The target was a PDZ domain-containing protein from Rhabditida, possibly a single domain of it, and the binder was a nanobody. Every complex was modelled, so structures and binding outcomes alike are predictions, not measurements.

Target sequence: MFEDDKINDKMSAYGHMAGLPIECLSIAVELHKEQLVDDNGQQVLRVGFKIGGGIDQDPSRAHYPYPDSGIYITQIEPDSPAERAGLRQHDKILRVNGNDFTMVTHEKAVKYIKKYPVLHMLVARKDVSG

Starting design: EVQLVESGGGLVQPGGSLRLSCAASGFTFSDYLMSWVRQAPGKGLEWVATIFTEGGVTDYVDSVKGRFTISRDNAKKSLYLQMNSLRAEDTAVYYCAKFSWSKREGLRFYRGQGTLVTVSS

Modelled complex:
């Protein structure tokens, strides 16, 4: 296994800055949403994670001190598509289905995440071990 | 054991083309998304492209979009990167990369020895 902590020391803790090359180990994730039927008999697609952040949000007012206005995974539901895909709390979302997530509003991020039945994601993870 | 072996690098002039290959073994190739990453001299690893398990679904870093094409052949357990319109800034060692995640083991990152691409006049 390979890891290089020196790269992360010169950038954010996630090794990423908007508009620059992605210089850390970025994790590609394929998440297949889970089809459920709600109480009204409607089909819905479960993802299993929640996000925080966005360029329209004040990161100093967030309940967790993320280093920038990016989109971060704030919660992973147990036994969910997100957990099975290997996503973790505090992952920074860099791309979803070819869309850049480093400079988007919270609402736009939610819209893109809801849009697709399969999410093709690139995330940065601060504390990669093993 | 997972093994990834890159090939096809070389010296090429700006504007030229190369096709990289990666031979994979030790895992069920078709079950996993695959990526190319690269490392320019004195710099860290940079993500280049990913091809997902749904055939034909791909994603690229903006600097190579329209010039590079990632592809795979699941029957041959092979990953490819067609690089066109090469530029000096594409000079790097290119690695075939696989991530896997399990609750028991956490994240595992695999790459081969790399193949050097030099774009120079």
């Amino acid at each position: 296994m390979f890891e290089d902590d020196k790269i992360n020391d010169k950038m954010s803790a996630y090794g990423h800055m908007a508009g620059l090359p992605i210089e850390c180990l970025s994790i590609a994730v394929e998440l297949h949403k889970e089809q459920l039927v709600d109480d009204n008999g409607q089909q819905v697609l479960r993802v299993g994670f929640k996000i925080g952040g966005g360029i329209d949000q004040d990161p100093s007012r967030a309940h967790y001190p993320y280093p920038d206005s990016g989109i971060y995974i704030t919660q992973i539901e147990p036994d969910s598509p997100a957990e099975r895909a290997g996503l973790r709390q505090h992952d920074k979302i860099l791309r979803v289905n070819g869309n850049d997530f480093t400079m988007v509003t919270h609402e736009k991020a939610v819209k893109y995440i809801k849009k697709y039945p399969v999410l093709h994601m690139l995330v940065a993870r601060k504390d990669v071990s093993g | 054991e997972v093994q990834l072996v890159e090939s096809g690098g070389g010296l090429v002039q700006p504007g030229g083309s190369l096709r990289l290959s990666c031979a994979a073994s030790g895992f069920t190739f078709s079950d996993y998304l695959m990526s190319w990453v690269r490392q320019a001299p004195g710099k860290g690893l940079e993500w280049v492209a990913t091809i997902f398990t749904e055939g034909g679904v791909t994603d690229y870093v903006d600097s190579v979009k329209g010039r590079f094409t990632i592809s795979r052949d699941n029957a041959k357990k092979s990953l490819y990167l067609q690089m066109n319109s090469l530029r000096a800034e594409d000079t790097a060692v290119y690695y075939c990369a696989k991530f896997s995640w399990s609750k028991r083991e956490g994240l595992r990152f695999y790459r081969g020895q790399g193949t050097l691409v030099t774009v120079s006049s």

The nanobody sat with CDR2 against the target's strands. Binder F52 lay on target E30 and H120, T53 hydrogen-bonded to E30, and V57 rested on H120. Binder D59 and framework D62 formed salt bridges with target R95, while binder L33 and T50 covered target A28. In CDR3, W101 met target G86, L107 met I27 and V128, and F109 met L25. Residues were numbered sequentially along each chain.

## Step 1: T53Y

T53Y was predicted to impair binding. In CDR2, the threonine had hydrogen-bonded to target E30 through both backbone and side chain. The variant could not be placed reliably, but tyrosine carries its hydroxyl much farther from the backbone and may have been unable to keep that arrangement.

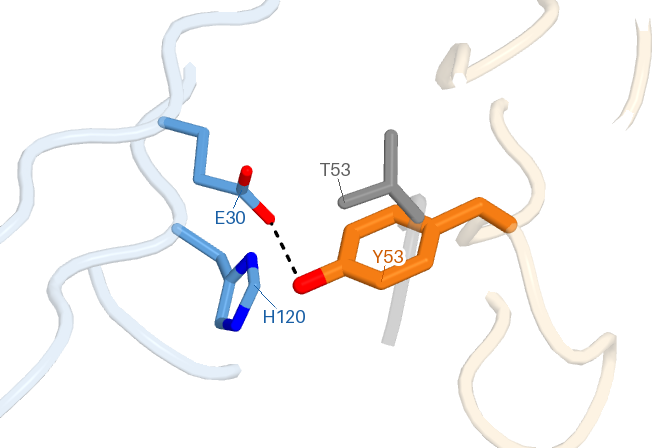
T53Y, with the old side chain in gray, the new one in orange, and target E30 and H120 in blue. Each close-up shows one of several predicted models, with close polar atoms joined by dashes; the text follows the consensus of the predictions, so the two can differ.

## Step 2: F99R

Against the target, the F99R form was predicted to perform worse than the parent sequence. This CDR3 phenylalanine had only grazed target S26 and I27, and the variant's position was uncertain. Such light contact explained little, though the ring may have supported the loop itself.

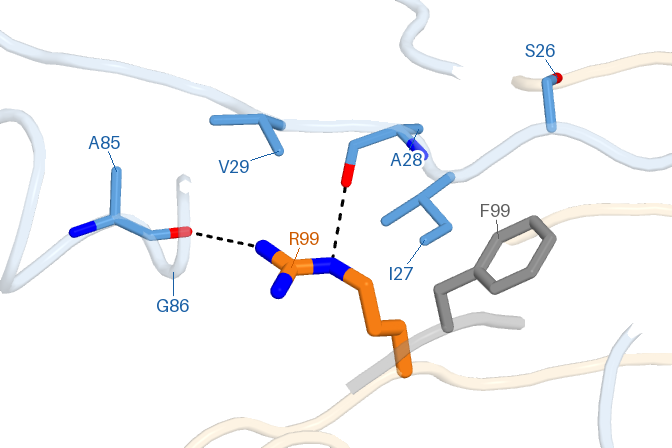
F99R beside target S26, I27 and A28.

## Step 3: F52K

Basically, F52K pushed predicted binding downward. The CDR2 ring had lain against target E30 and H120. Lysine could in principle pair with the glutamate, but no dependable complex emerged, suggesting that a flat packing surface mattered more here than an opposite charge.

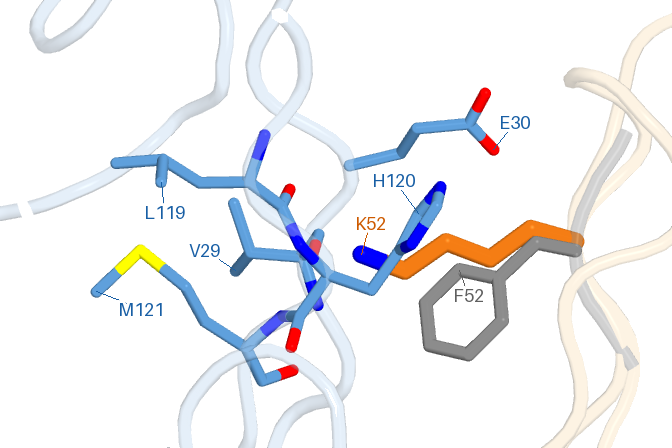
F52K laid onto the parent's pose, near target E30 and H120.

## Step 4: D59F

D59F was expected to weaken binding. It removed the CDR2 carboxylate that had formed a salt bridge with target R95. The variant had no well-defined placement, so the lost charge pairing remained a plausible but unconfirmed cause.

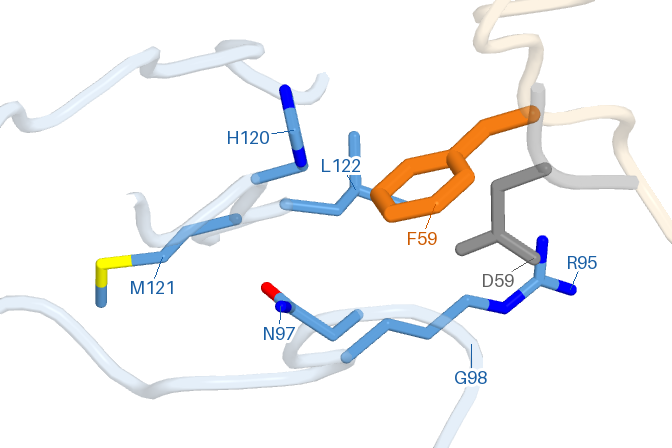
D59F with target R95, N97 and L122.

## Step 5: F52W/Y110S

The F52W/Y110S form fared worse in prediction than the parent sequence. Binder F52 had contacted target E30 and H120, whereas Y110 in CDR3 had no consistent partner. Tryptophan may have been too large, or serine may have unsettled CDR3; the uncertain model could not separate these. The starting design remained the parent.

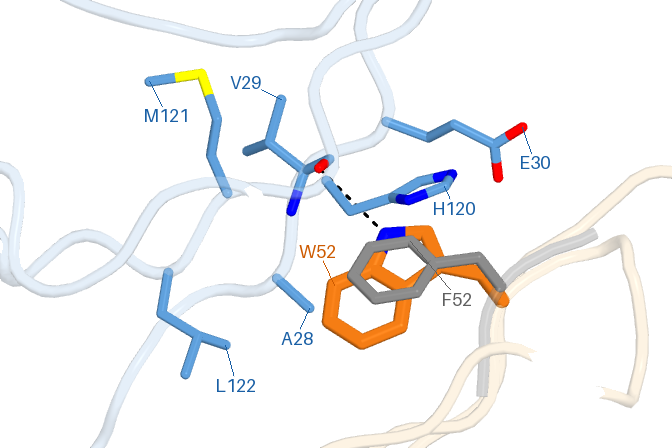
F52W among target A28, E30 and H120.

## Step 6: F109M

F109M moved computed binding upward and was carried forward. In CDR3, phenylalanine had rested on target L25, while methionine only brushed target G130. Elsewhere, a close approach between the negative charges of binder E54 and target E30 disappeared. That relief may have helped, since the local contacts alone did not explain the gain.

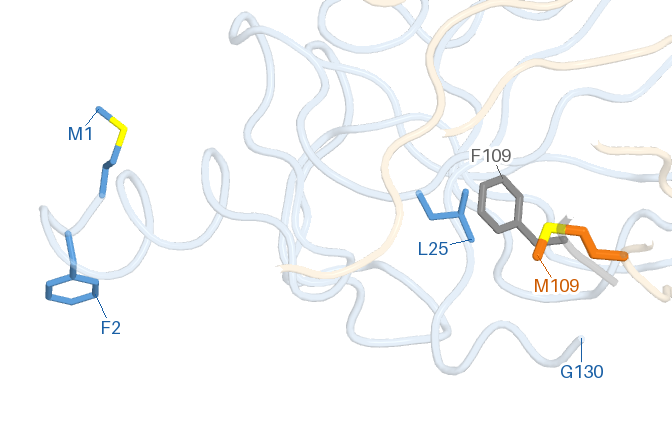
F109M with target M1, F2, L25 and G130.

## Step 7: F52Y

F52Y was predicted to impair binding severely relative to the new parent sequence. It added only a hydroxyl to the ring lying on target E30 and H120, yet no trustworthy pose resulted. The site may have lacked either room or a hydrogen-bond partner for a polar tip.

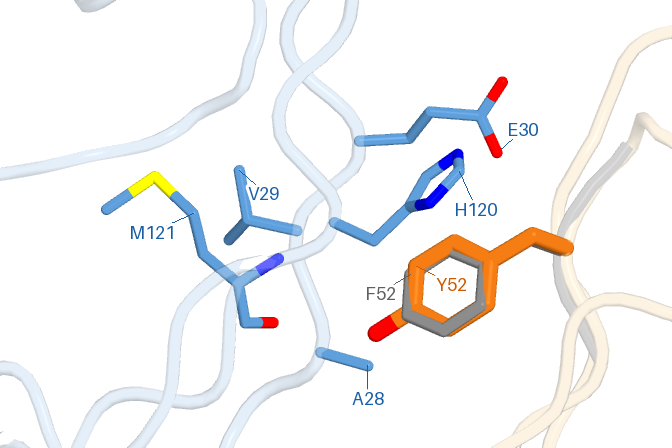
F52Y overlaid on the parent's pose, with target V29, E30 and H120.

## Step 8: S35T/T50Y

Against the target, the S35T/T50Y form was expected to perform far worse than the parent sequence. S35 in CDR1 had skimmed target A28, and T50 in CDR2 had packed against it. Enlarging both may have crowded the strand, although the variant's geometry was unresolved and neither mutation was tested alone.

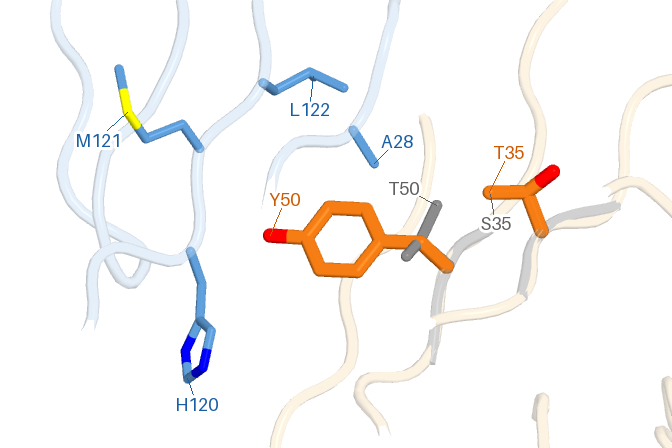
S35T/T50Y laid onto the parent's pose, near target A28 and L122.

## Step 9: V57L

V57L drove predicted binding sharply downward. The CDR2 valine had rested on target H120, and the leucine variant found no convincing fit. Both residues are hydrophobic, so the loss pointed to shape, with valine's shorter, beta-branched side chain perhaps better matched to the space.

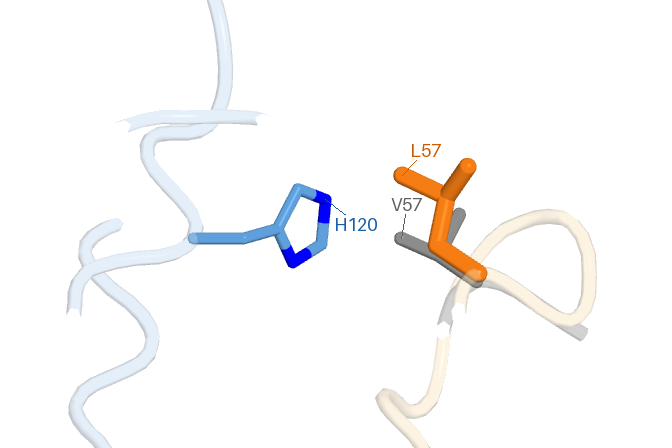
V57L next to target H120.

## Step 10: F52L/L107W

F52L/L107W caused a large loss of modelled binding. Leucine removed the aromatic face that had met target E30 and H120, while tryptophan added bulk where CDR3 had touched target I27. Without a reliable complex, the loss could have come from either or both.

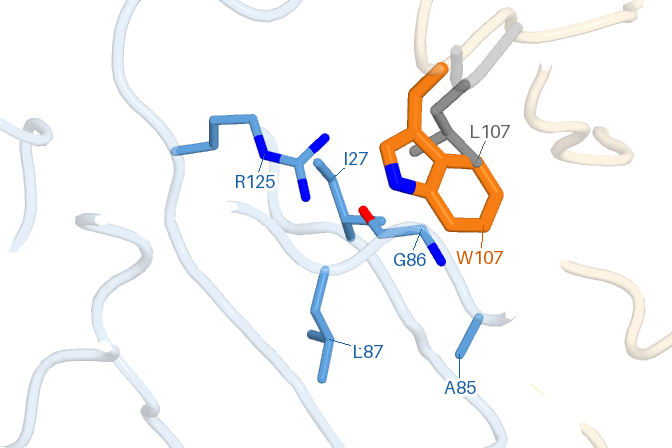
L107W superposed on the parent's pose, with target I27, G86 and R125.

## Step 11: W101Y/L107F

The W101Y/L107F form was predicted to outperform the parent sequence, and both CDR3 mutations were kept alongside F109M. Tyrosine preserved the tryptophan's packing against target E83, R84 and G86, but hydrogen-bonded to the E83 side chain instead of its backbone. Phenylalanine stayed on target I27, which binder F99 now also packed against. A snugger hydrophobic cluster may have contributed, though neither mutation was isolated.

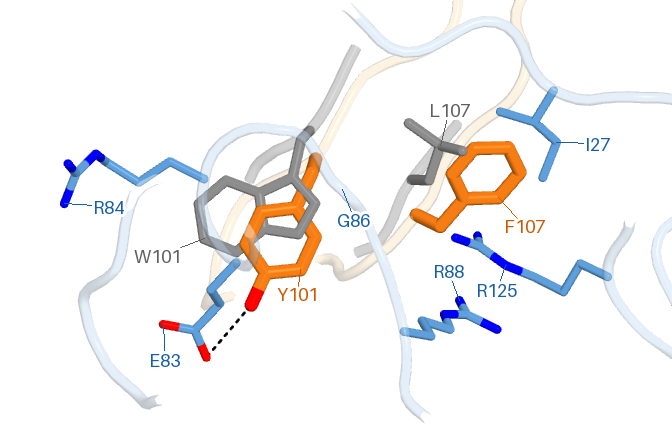
W101Y/L107F with target I27, E83, R84 and G86.

## Step 12: T53R/F107Q

Basically, T53R/F107Q pushed modelled binding far downward. Arginine replaced the compact threonine hydrogen-bonded to target E30, and glutamine put a polar amide where a ring had covered target I27. Either could have been costly, but the new contacts were too uncertain to read.

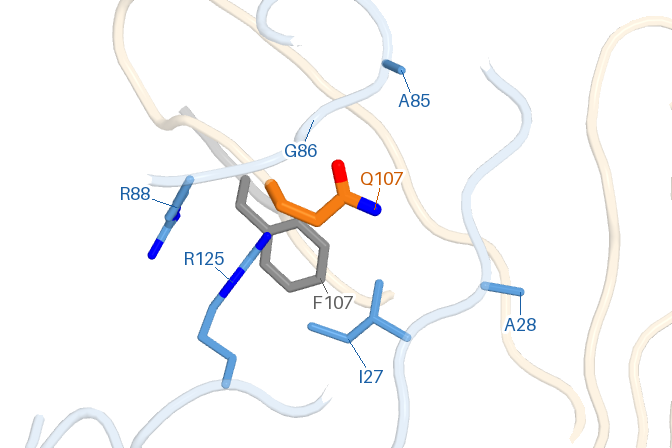
F107Q near target I27, A28 and R125.

## Step 13: F52A/V57A

F52A/V57A was expected to weaken binding greatly. Both binder side chains had leaned on target H120, with F52 also reaching target E30. The variant did not settle into a clear position, consistent with alanines being too small to cover this patch.

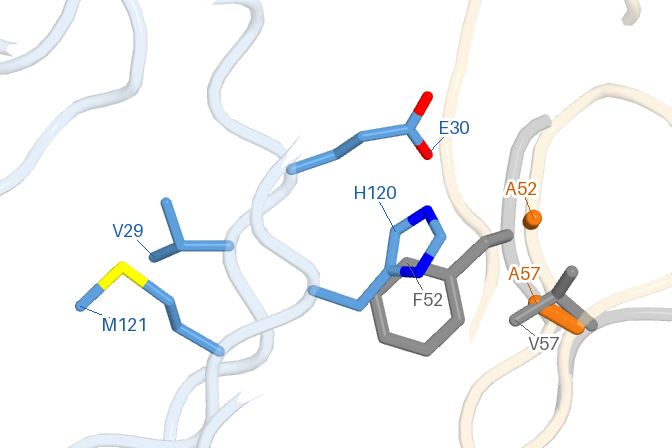
F52A/V57A overlaid on the parent's pose, beside target E30 and H120.

## Step 14: S35H/D59T

Against the target, the S35H/D59T form was computed to do much worse than the parent sequence. Histidine added bulk where serine had lightly touched target A28, and threonine lacked the charge for the salt bridge to target R95. No credible pose was available to distinguish these possible causes.

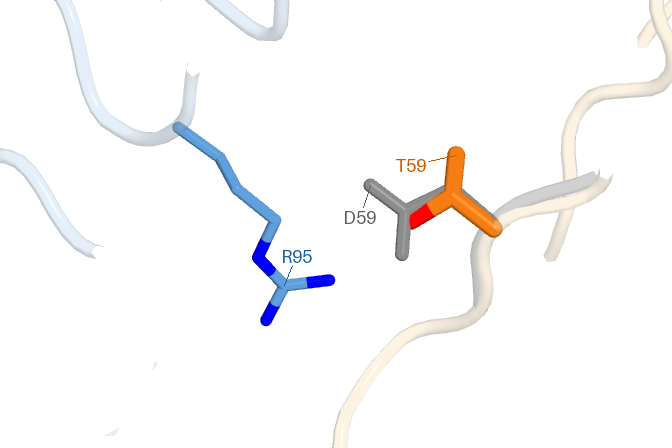
D59T laid onto the parent's pose, with target R95.

## Step 15: T53N

T53N sent expected binding steeply downward. Threonine had both packed against and hydrogen-bonded to target E30. Asparagine can also donate hydrogen bonds, yet its variant could not be positioned with confidence, suggesting that the site needed threonine's geometry as well as its polarity.

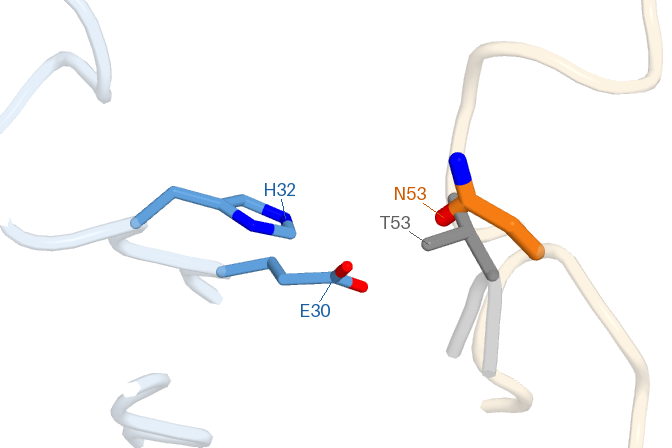
T53N superposed on the parent's pose, near target E30 and H32.

## Step 16: Y32H/Y101H

Y32H/Y101H was predicted to improve binding by a wide margin, and the variant became the parent sequence. Binder position 32, in CDR1, had no stable target contact before or after. At 101, histidine gave up the tyrosine's contacts with target E83 and R84, including the hydrogen bond, and lay against A85 and G86. Binder F107 gained packing with target V128, as did binder M109 with target L25. The smaller ring may have let CDR3 seat more closely, but an indirect effect of Y32H could not be excluded.

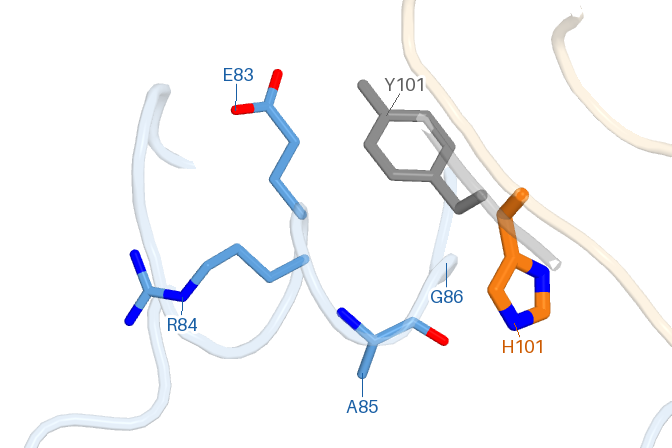
Y101H with target E83, R84, A85 and G86.

## Step 17: D59W

The D59W form was predicted to perform worse than the parent sequence and was not kept. Tryptophan spread over target R95, N97, H120, M121 and L122, but the salt bridge to R95 was lost, and binder E54 again approached the like-charged target E30. Broader packing apparently did not make up for poorer charge pairing.

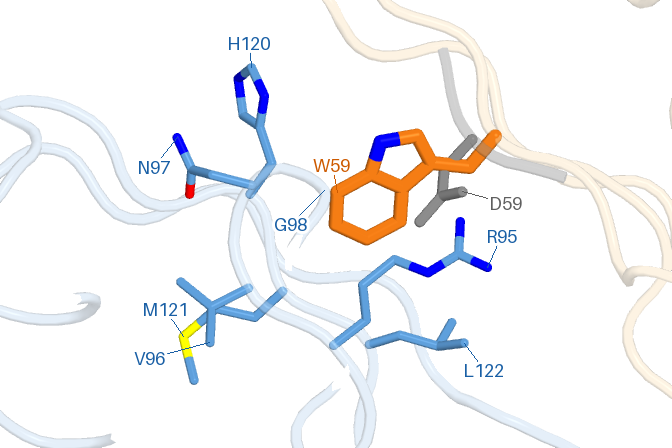
D59W among target R95, N97, H120, M121 and L122.

## The resulting design and the target's preferences

The design from step 16 ranked highest, with predicted binding far better than that of the start. It carried Y32H/W101H/L107F/F109M.

Final sequence: EVQLVESGGGLVQPGGSLRLSCAASGFTFSDHLMSWVRQAPGKGLEWVATIFTEGGVTDYVDSVKGRFTISRDNAKKSLYLQMNSLRAEDTAVYYCAKFSHSKREGFRMYRGQGTLVTVSS

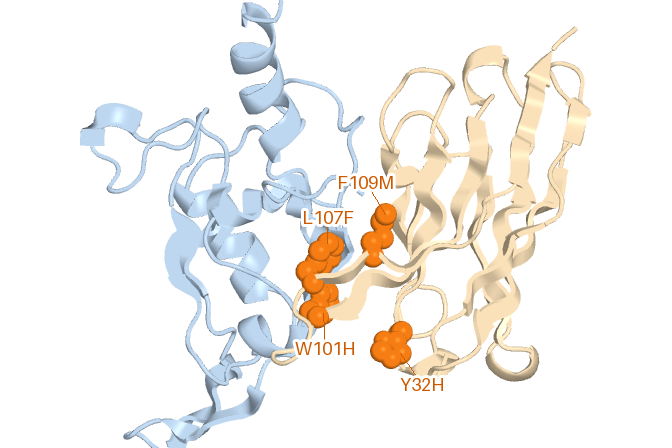
The whole final complex, with the target in pale blue, the binder in pale orange, and side chains that differ from the start as orange spheres.

The predictions favored a closely fitted CDR2 on the target's strands: phenylalanine at 52 against target E30 and H120, threonine at 53 hydrogen-bonding to E30, compact valine at 57 on H120, and aspartate at 59 pairing with R95. Small residues at binder 35 and 50 appeared to suit target A28, although that evidence came only from paired mutations.

In CDR3, they favored histidine at 101 against target A85 and G86, phenylalanines at 99 and 107 on I27, and flexible methionine at 109 beside L25 and G130. The gains involving 101 and 107, like that involving histidine at binder 32, belonged to combinations.

The predictions argued against removing the negative charge at 59, even for more packing, and against placing charged or polar side chains at 99 or 107. They also argued against reshaping 52, 53 or 57, where even the conservative F52Y, T53N and V57L each carried a large predicted cost.